# Fitting an antibody to a DUF7793 domain

A protein surface that mixes oily side chains with charged and polar groups sets a binder two tasks. The nonpolar patches must be covered closely enough to exclude water, and any polar group buried along the way needs a new partner. The site on this target, a DUF7793 domain-containing protein from Cytophagales, was such a surface, much of it helical.

Target sequence: MIRKQRETDKVKFRLGADKVLYIECAPNTIMTLQDGKESTKIGHELTEGKPHPLLCDLTNVVKMTQECRQHFAGPEHAEIFNKCALIITSPISRIIGNFFLGANKPLKPTKLFTSREAGLKWLKEK

The binder was an antibody Fv, with residues numbered sequentially along each chain rather than by an antibody convention.

Starting design: VH: EVTLKESGPALVKPTQTLTLTCTFSGFSLSTDDIGVGWIRQPPGKALEWLANIWYNDGKRYNPSLKNRLTISKDTSKNQVVLTMTNMDPVDTATYYCARAIYALIDVWGQGTMVTVSS VL: DIQMTQSPSSLSASVGDRVTITCLASEDIVGMLAWYQQKPGKAPKLLIYAASLLQSGVPSRFSGSGSGTDYTLTISSLQPEDFATYYCQQFLFGFMTFGGGTKVEIK

Folding the sequences together gives this model.
């Protein structure tokens, strides 16, 4: 059962009954710094400031600016999660996720997956 | 038209330090997500990655050679410099510089042959 | 370090043959794999990135596939200009490892 949902013009957020915050983008999304800050704000509101496991599906993202990646790797965004599974099923999302982990180095455990199922399994490990 | 050109000594003596310069045109290292890398190829052998540097001064080195390598950039001159210490005859190779978009190498220079011998 | 094992090291084929080259990674590289073509005396040329995407200007007879640790380059109908050495390369997290190469020769 879905407990909480929010949507912007680019991003959908849902807090599942499993306590995972699910995040996915509209088709052909370009994520900018402002989009990143808005997403973190919405994440704070949905989690009530408590860190949650994140499942971020990047499949529909076609570009993420360096400022946005720096923001998502930084301390402000790190407040909303304890683990993040990045779902990278499209070829462009794979390149973005790979560069994000290698160059920006998020502050909390973050790992790449080619399926939501594998990502959820990892998020639920102790 | 993206081009990269390697320059440096053709002959180096064992134990000396090799300094190679990559001069490029058609792009800038101030551009988001752009990097330049170095790859070598001994005669008749496989390609071996050495190091990358990106627009934000992020760096990566081949772990087996990390203690011998230093990479730096001068964005205003469109140059990247690789330094490799304690050269040995087994380091004889063609050295390439190449552009990276994100972590993907897409355009290569022509290469420069470096021979290490007494 | 991620090791890349490329096979075969060489093969002989005729024009029109289907050619398959494989690369095995020592650990899951999540599709972060590229394929390069190198002709004698020339710099390598990018063919395939992200395991399966063709670089601009590369003929459609080249295709890439695979996931996890196992990856394949296929040339569906070999042409005279395809006789070259082929390299796979992983690029996970900005680290790079090349395979040993596969030389494709005229039979």
């Amino acid at each position: 059962m879905i407990r909480k949902q929010r949507e912007t013009d680019k991003v959908k957020f849902r807090l599942g009954a499993d306590k995972v915050l699910y995040i996915e983008c509209a088709p052909n999304t370009i994520m900018t710094l402002q989009d990143g800050k808005e997403s973190t704000k919405i994440g704070h509101e949905l989690t009530e400031g408590k860190p949650h496991p994140l499942l971020c599906d990047l499949t529909n993202v076609v570009k993420m600016t360096q400022e946005c990646r720096q923001h998502f790797a930084g301390p402000e965004h790190a407040e909303i999660f304890n683990k993040c599974a990045l779902i990278i099923t499209s070829p462009i999302s794979r390149i973005i996720g790979n560069f994000f982990l290698g160059a920006n180095k998020p502050l909390k455990p973050t790992k790449l997956f080619t399926s939501r199922e594998a990502g959820l399994k990892w998020l639920k490990e102790k | 038209e993206v081009t990269l050109k390697e320059s440096g000594p053709a002959l180096v003596k064992p134990t000396q330090t090799l300094t190679l310069t990559c001069t490029f045109s058609g792009f800038s290292l101030s551009t988001d997500d752009i990097g330049v890398g170095w790859i070598r190829q001994p005669p008749g052998k496989a390609l071996e990655w050495l190091a990358n540097i990106w627009y934000n001064d992020g760096k990566r080195y081949n772990p087996s050679l990390k203690n011998r390598l230093t990479i730096s950039k001068d964005t205003s001159k469109n140059q990247v410099v690789l330094t490799m210490t304690n050269m040995d005859p087994v380091d004889t190779a063609t050295y390439y510089c190449a552009r990276a978009i994100y972590a993907l190498i897409d355009v290569w220079g022509q290469g420069t042959m470096v021979t290490v011998s007494s | 370090d991620i090791q890349m094992t490329q096979s075969p090291s060489s093969l002989s084929a005729s024009v029109g043959d289907r050619v398959t080259i494989t690369c095995l990674a020592s650990e899951d590289i999540v599709g972060m794999l590229a394929w390069y073509q190198q002709k004698p005396g020339k710099a390598p040329k990018l063919l395939i990135y992200a395991a399966s995407l063709l670089q601009s200007g590369v003929p459609s007879r080249f295709s890439g596939s695979g996931s996890g640790t196992d990856y394949t380059l296929t040339i569906s109908s070999l042409q005279p200009e395809d006789f070259a050495t082929y390299y796979c390369q992983q690029f996970l997290f900005g680290f790079m490892t090349f395979g040993g190469g596969t030389k494709v020769e005229i039979k």

Every statement about binding here rests on a prediction, with structures and outcomes alike computed rather than measured. Each step made one change to the parent, meaning the best design up to that point, and was judged against it.

## The heavy-chain CDR1 edge

Step 1 changed heavy-chain aspartate 32 to glycine. The aspartate lay close to another negative charge, the target's Glu67. The predicted call was that the change made binding worse.

The glycine could not be placed with confidence, so its contacts offered no explanation. Removing a repulsion might have seemed helpful, but glycine also loosens a backbone, and the loop may have lost some of its shape. The aspartate stayed.

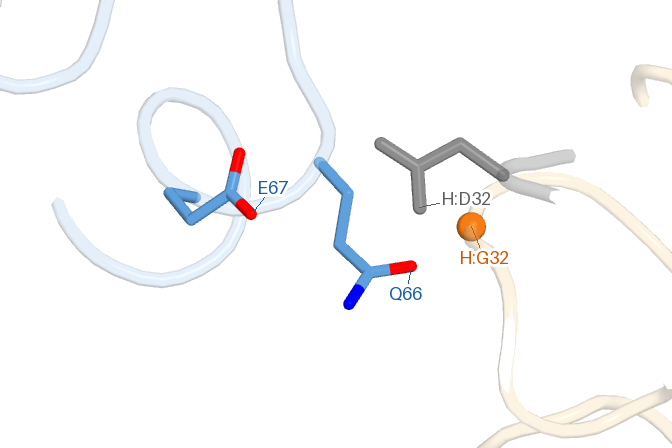
Heavy-chain aspartate 32 to glycine near target Gln66 and Glu67, with the old side chain in gray, the new residue in orange and target residues in blue. These views use one predicted model apiece and draw its polar contacts as dashes; a bond that most other predictions lack is treated as absent in the text.

## Light-chain CDR3 and target Asn98

Step 2 changed light-chain phenylalanine 91 to serine. The phenylalanine reached the target through a backbone hydrogen bond to Asn98. The serine variant was predicted to bind far more strongly, and it became the parent.

The backbone bond remained, and light-chain Met32 gained contact with target Ile95. A plausible reading is that the ring took up space without gripping the target, and that a small side chain let the neighboring loops settle closer.

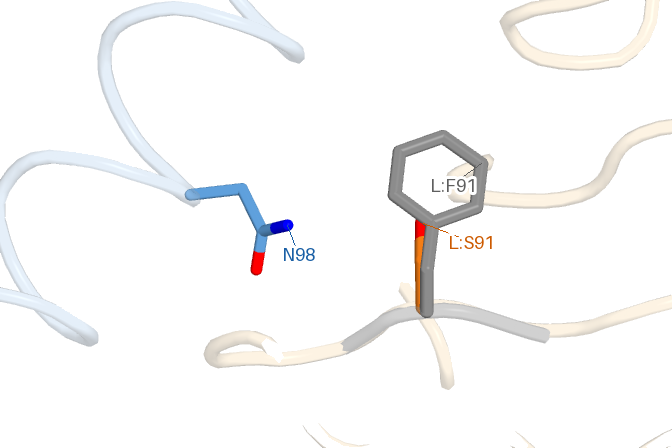
Light-chain phenylalanine 91 to serine, beside target Asn98.

Step 3 changed light-chain phenylalanine 93 to glycine. This residue also made a backbone hydrogen bond to target Asn98, and it rested against target Leu101 and Gly102. On the target, the change was a predicted improvement, and it was carried forward.

Glycine kept the bond and gave up the packing, while the heavy chain shifted its hold. Heavy-chain Trp54 met target Ala103, heavy-chain Asn56 bonded to that alanine's backbone, and heavy-chain Lys59 made a backbone hydrogen bond to target Lys105. Heavy-chain Asp32 no longer sat close to target Glu67. Against these gains, heavy-chain Arg60 lost its bond to the backbone of target Gly102, and light-chain Met32 left target Ile95. The ring may have been propping the two proteins apart even as it made contacts of its own.

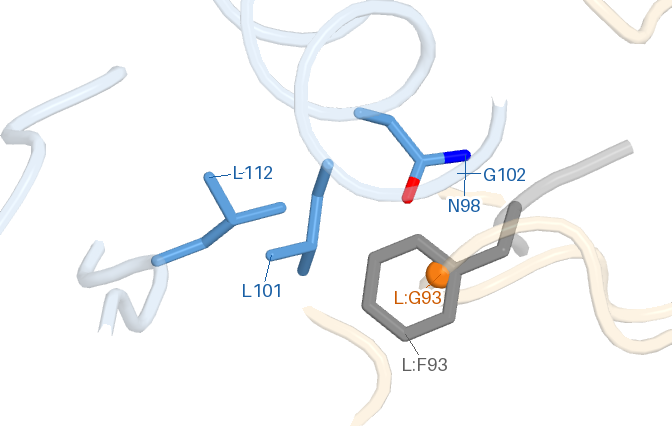
Light-chain phenylalanine 93 to glycine, with target Asn98, Leu101, Gly102 and Leu112.

## Heavy-chain CDR3 and the helical face

Step 4 changed heavy-chain alanine 103 to methionine. The alanine only grazed target Phe99. The predicted effect was much stronger binding, so methionine joined the parent.

The longer side chain lay across target Asn98, Phe99, Gly102 and Ala103. Glycine and alanine leave low ground on a helix, and a flexible, nonpolar methionine probably filled it. The gain came even though heavy-chain Asp32 was once more near target Glu67.

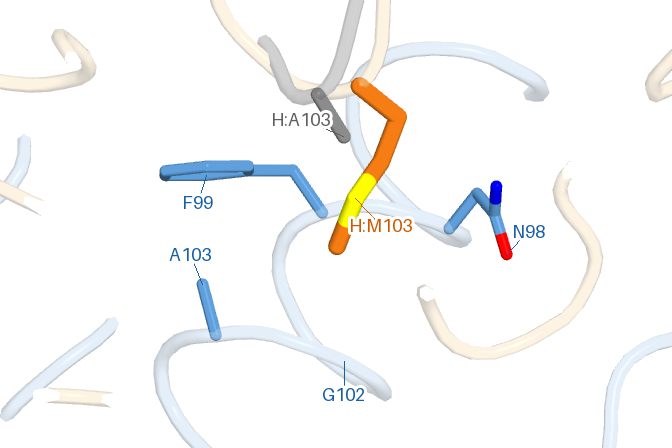
Heavy-chain alanine 103 to methionine, with target Asn98, Phe99, Gly102 and Ala103.

Step 5 changed heavy-chain tyrosine 102 to valine. The tyrosine leaned on target Ile95 and Phe99. The computed call on valine was weaker binding, and the parent was kept.

Valine still touched both residues. Elsewhere, heavy-chain Met103 lost contact with target Asn98, and heavy-chain Arg60 gained a hydrogen bond to the backbone of target Leu101. A short, branched side chain probably covered the same partners less fully than a broad ring.

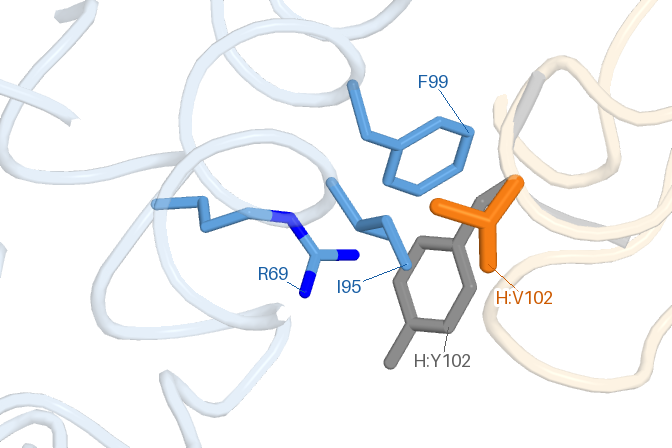
Heavy-chain tyrosine 102 to valine, with target Arg69, Ile95 and Phe99.

## The CDR3 loops around target Asn98

Step 6 changed light-chain leucine 92 to phenylalanine. The leucine made only glancing contact with target Asn98 and Leu112. The phenylalanine variant was predicted to bind far less strongly and was set aside.

The ring pressed against target Leu112, so the contacts alone did not explain the loss. Its rigid bulk may have strained a loop whose flanking residues, light-chain Ser91 and Gly93, both bonded to target Asn98.

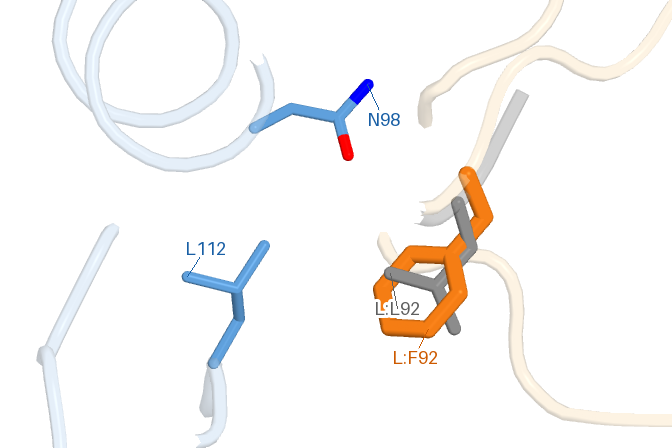
Light-chain leucine 92 to phenylalanine, with target Asn98 and Leu112.

Step 7 changed heavy-chain methionine 103 to lysine. The methionine covered target Asn98, Phe99, Gly102 and Ala103. On the target, lysine was a large predicted impairment, and methionine stayed.

No reliable placement emerged for the lysine. The two side chains have similar reach, but lysine ends in a charge that is costly to take out of water. Together with the alanine result, this suggested that the position needed both length and nonpolar character.

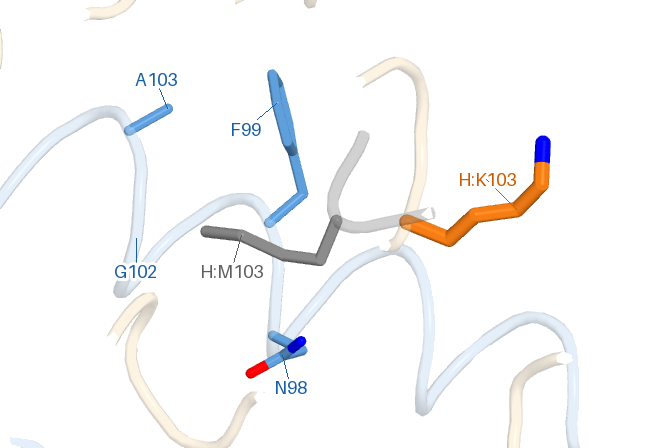
Heavy-chain methionine 103 to lysine, with target Asn98, Phe99, Gly102 and Ala103.

## Light-chain CDR1 and the target strand

Step 8 changed light-chain valine 30 to glutamate. In the parent, the valine sat against target Leu112 and Thr114. The expected effect was weaker binding, and the change was dropped.

Glutamate touched target Leu112 and Phe113 and formed hydrogen bonds to both the backbone and the side chain of target Thr114. Those bonds may not have repaid the cost of stripping water from a carboxylate beside nonpolar residues.

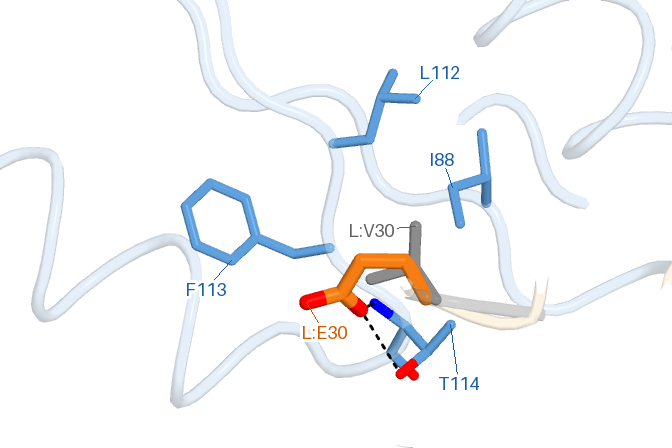
Light-chain valine 30 to glutamate, with target Ile88, Leu112, Phe113 and Thr114.

## Loops surrounding target Phe99 and Gly102

Step 9 changed heavy-chain tyrosine 102 to lysine, replacing the ring that lay on target Ile95 and Phe99. The predicted call was worse binding, and tyrosine was retained.

Lysine reached both residues. Heavy-chain Asp32 traded its closeness to target Glu67 for a salt bridge with target Arg69, and heavy-chain Arg60 bonded to the backbone of target Leu101. However, heavy-chain Tyr55 lost its bond to target Gln66, and heavy-chain Met103 drew away from target Asn98. A slender, charged chain was probably a poor substitute for a flat aromatic face.

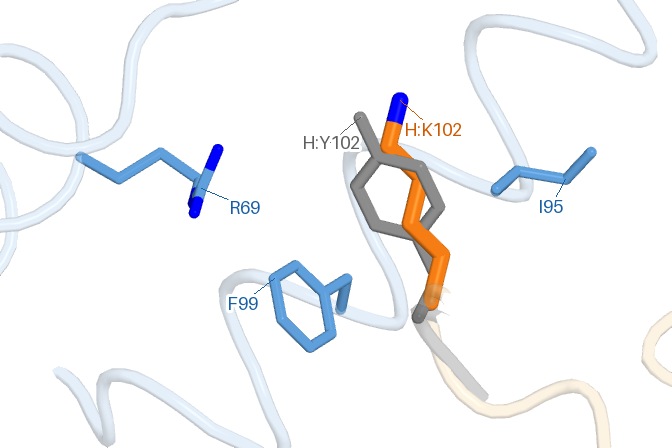
Heavy-chain tyrosine 102 to lysine, with target Arg69, Ile95 and Phe99.

Step 10 changed light-chain glycine 94, in CDR3, to glutamine. The glycine just brushed target Asn98 and Gly102. The glutamine variant was computed to bind much less strongly and was not kept.

Glutamine found no consistent partner on the target, leaving the cause uncertain. Glycine permits backbone angles that other residues resist, and the loop may have relied on that freedom.

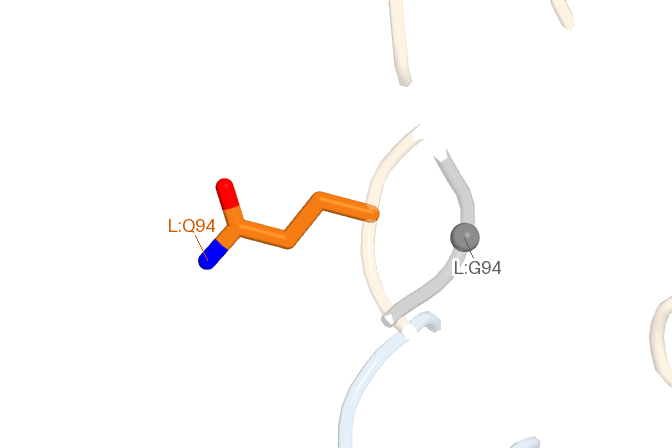
Light-chain glycine 94 to glutamine, with no target residue near enough to be drawn.

Step 11 changed heavy-chain asparagine 56, in CDR2, to arginine. The asparagine formed a hydrogen bond to the backbone of target Ala103. Against the target, the change was modelled as a severe impairment, so the parent stood.

Arginine lost that bond and lay against target Gln66 instead. Heavy-chain Trp54 left target Ala103, and heavy-chain Tyr55 lost its bond to target Gln66. The long side chain seemed to unsettle the loop's contacts, and the separation of heavy-chain Asp32 from target Glu67 did not compensate.

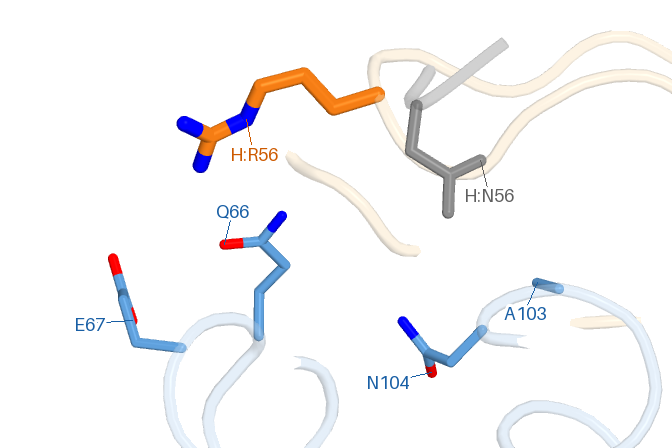
Heavy-chain asparagine 56 to arginine, with target Gln66, Glu67, Ala103 and Asn104.

Step 12 changed light-chain glycine 94 to threonine, at the position that skimmed target Asn98 and Gly102. The predicted effect was much weaker binding, and glycine remained.

Unlike glutamine, threonine did settle against the target, at Phe99 and Gly102. Since both replacements fared badly, with or without contacts, the likelier requirement was glycine's flexibility or its small size.

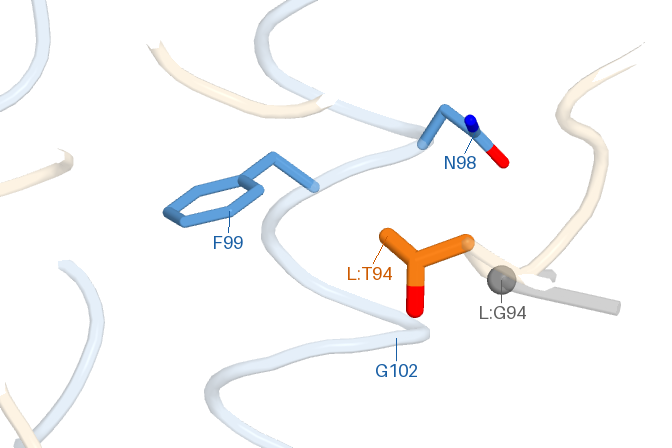
Light-chain glycine 94 to threonine, with target Asn98, Phe99 and Gly102.

## Around target Arg94 and Ile95

Step 13 changed light-chain glycine 31, in CDR1, to glutamine. The glycine had only faint contact with target Arg94. The predicted call was no real difference in binding, and the parent was left as it was.

Glutamine lay along target Arg94 and formed a hydrogen bond to it. Such a bond may merely replace bonds to water, while also restraining two flexible side chains.

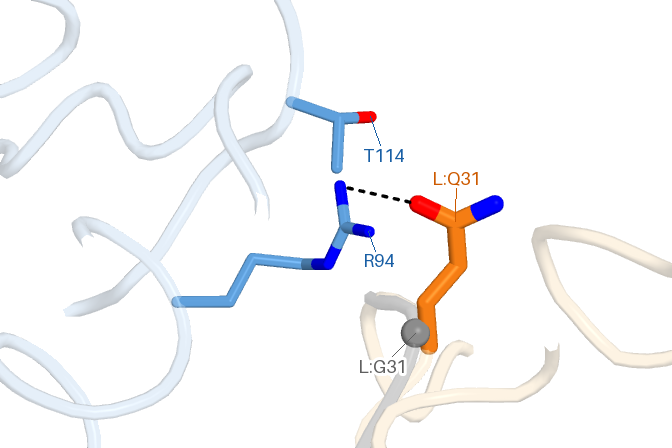
Light-chain glycine 31 to glutamine, with target Arg94 and Thr114.

Step 14 changed heavy-chain tyrosine 102 to serine. The tyrosine spanned target Ile95 and Phe99. The serine variant was expected to bind far less strongly and was not adopted.

Serine touched only Phe99 of that pair. Heavy-chain Asp32 and Arg60 shifted as they had with lysine, while heavy-chain Tyr55 and Lys59 lost their bonds to target Gln66 and Lys105, respectively. Valine and lysine had both kept target Ile95 and cost less, which suggested that nonpolar coverage mattered more here than a hydroxyl group.

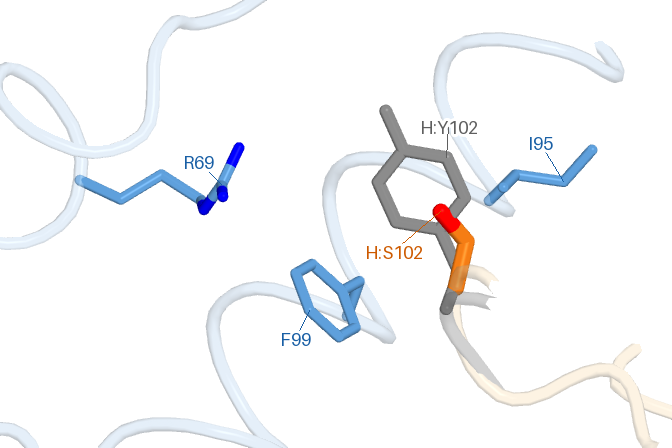
Heavy-chain tyrosine 102 to serine, with target Arg69, Ile95 and Phe99.

## The whole interface

The best design was the parent formed in step 4. It combined light-chain phenylalanine 91 to serine, light-chain phenylalanine 93 to glycine and heavy-chain alanine 103 to methionine. It was predicted to bind far better than the start, with a confidently modelled interface in which light-chain Ser91 also bonded to target Asn98 through its side chain.

Final design: VH: EVTLKESGPALVKPTQTLTLTCTFSGFSLSTDDIGVGWIRQPPGKALEWLANIWYNDGKRYNPSLKNRLTISKDTSKNQVVLTMTNMDPVDTATYYCARAIYMLIDVWGQGTMVTVSS VL: DIQMTQSPSSLSASVGDRVTITCLASEDIVGMLAWYQQKPGKAPKLLIYAASLLQSGVPSRFSGSGSGTDYTLTISSLQPEDFATYYCQQSLGGFMTFGGGTKVEIK

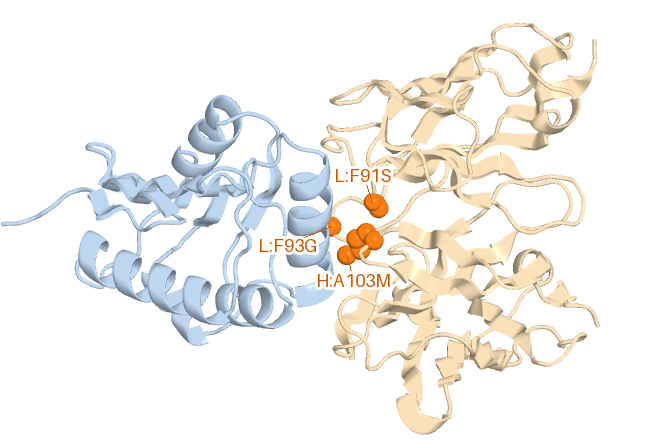
The final complex, with the target in pale blue, the binder in pale orange and the side chains that differ from the start as orange spheres.

The predictions favored close nonpolar coverage of the target's helical face: an aromatic ring at heavy-chain 102 over target Ile95 and Phe99, and a long, uncharged side chain at heavy-chain 103 reaching target Gly102 and Ala103. In light-chain CDR3 they favored serine at 91 and glycine at 93, both bonding to target Asn98, along with glycine at 94. On the polar flanks they preferred to keep heavy-chain Asp32 and Asn56. Heavy-chain Asp33, Trp54 and Tyr55 also contacted target Phe99, with Asp33 forming a salt bridge to target Arg69, but these were never varied.

The predictions argued against phenylalanine at light-chain 91 to 93, lysine at heavy-chain 102 or 103, arginine at heavy-chain 56 and glutamate at light-chain 30. An added contact or hydrogen bond was, by itself, a poor guide to predicted binding.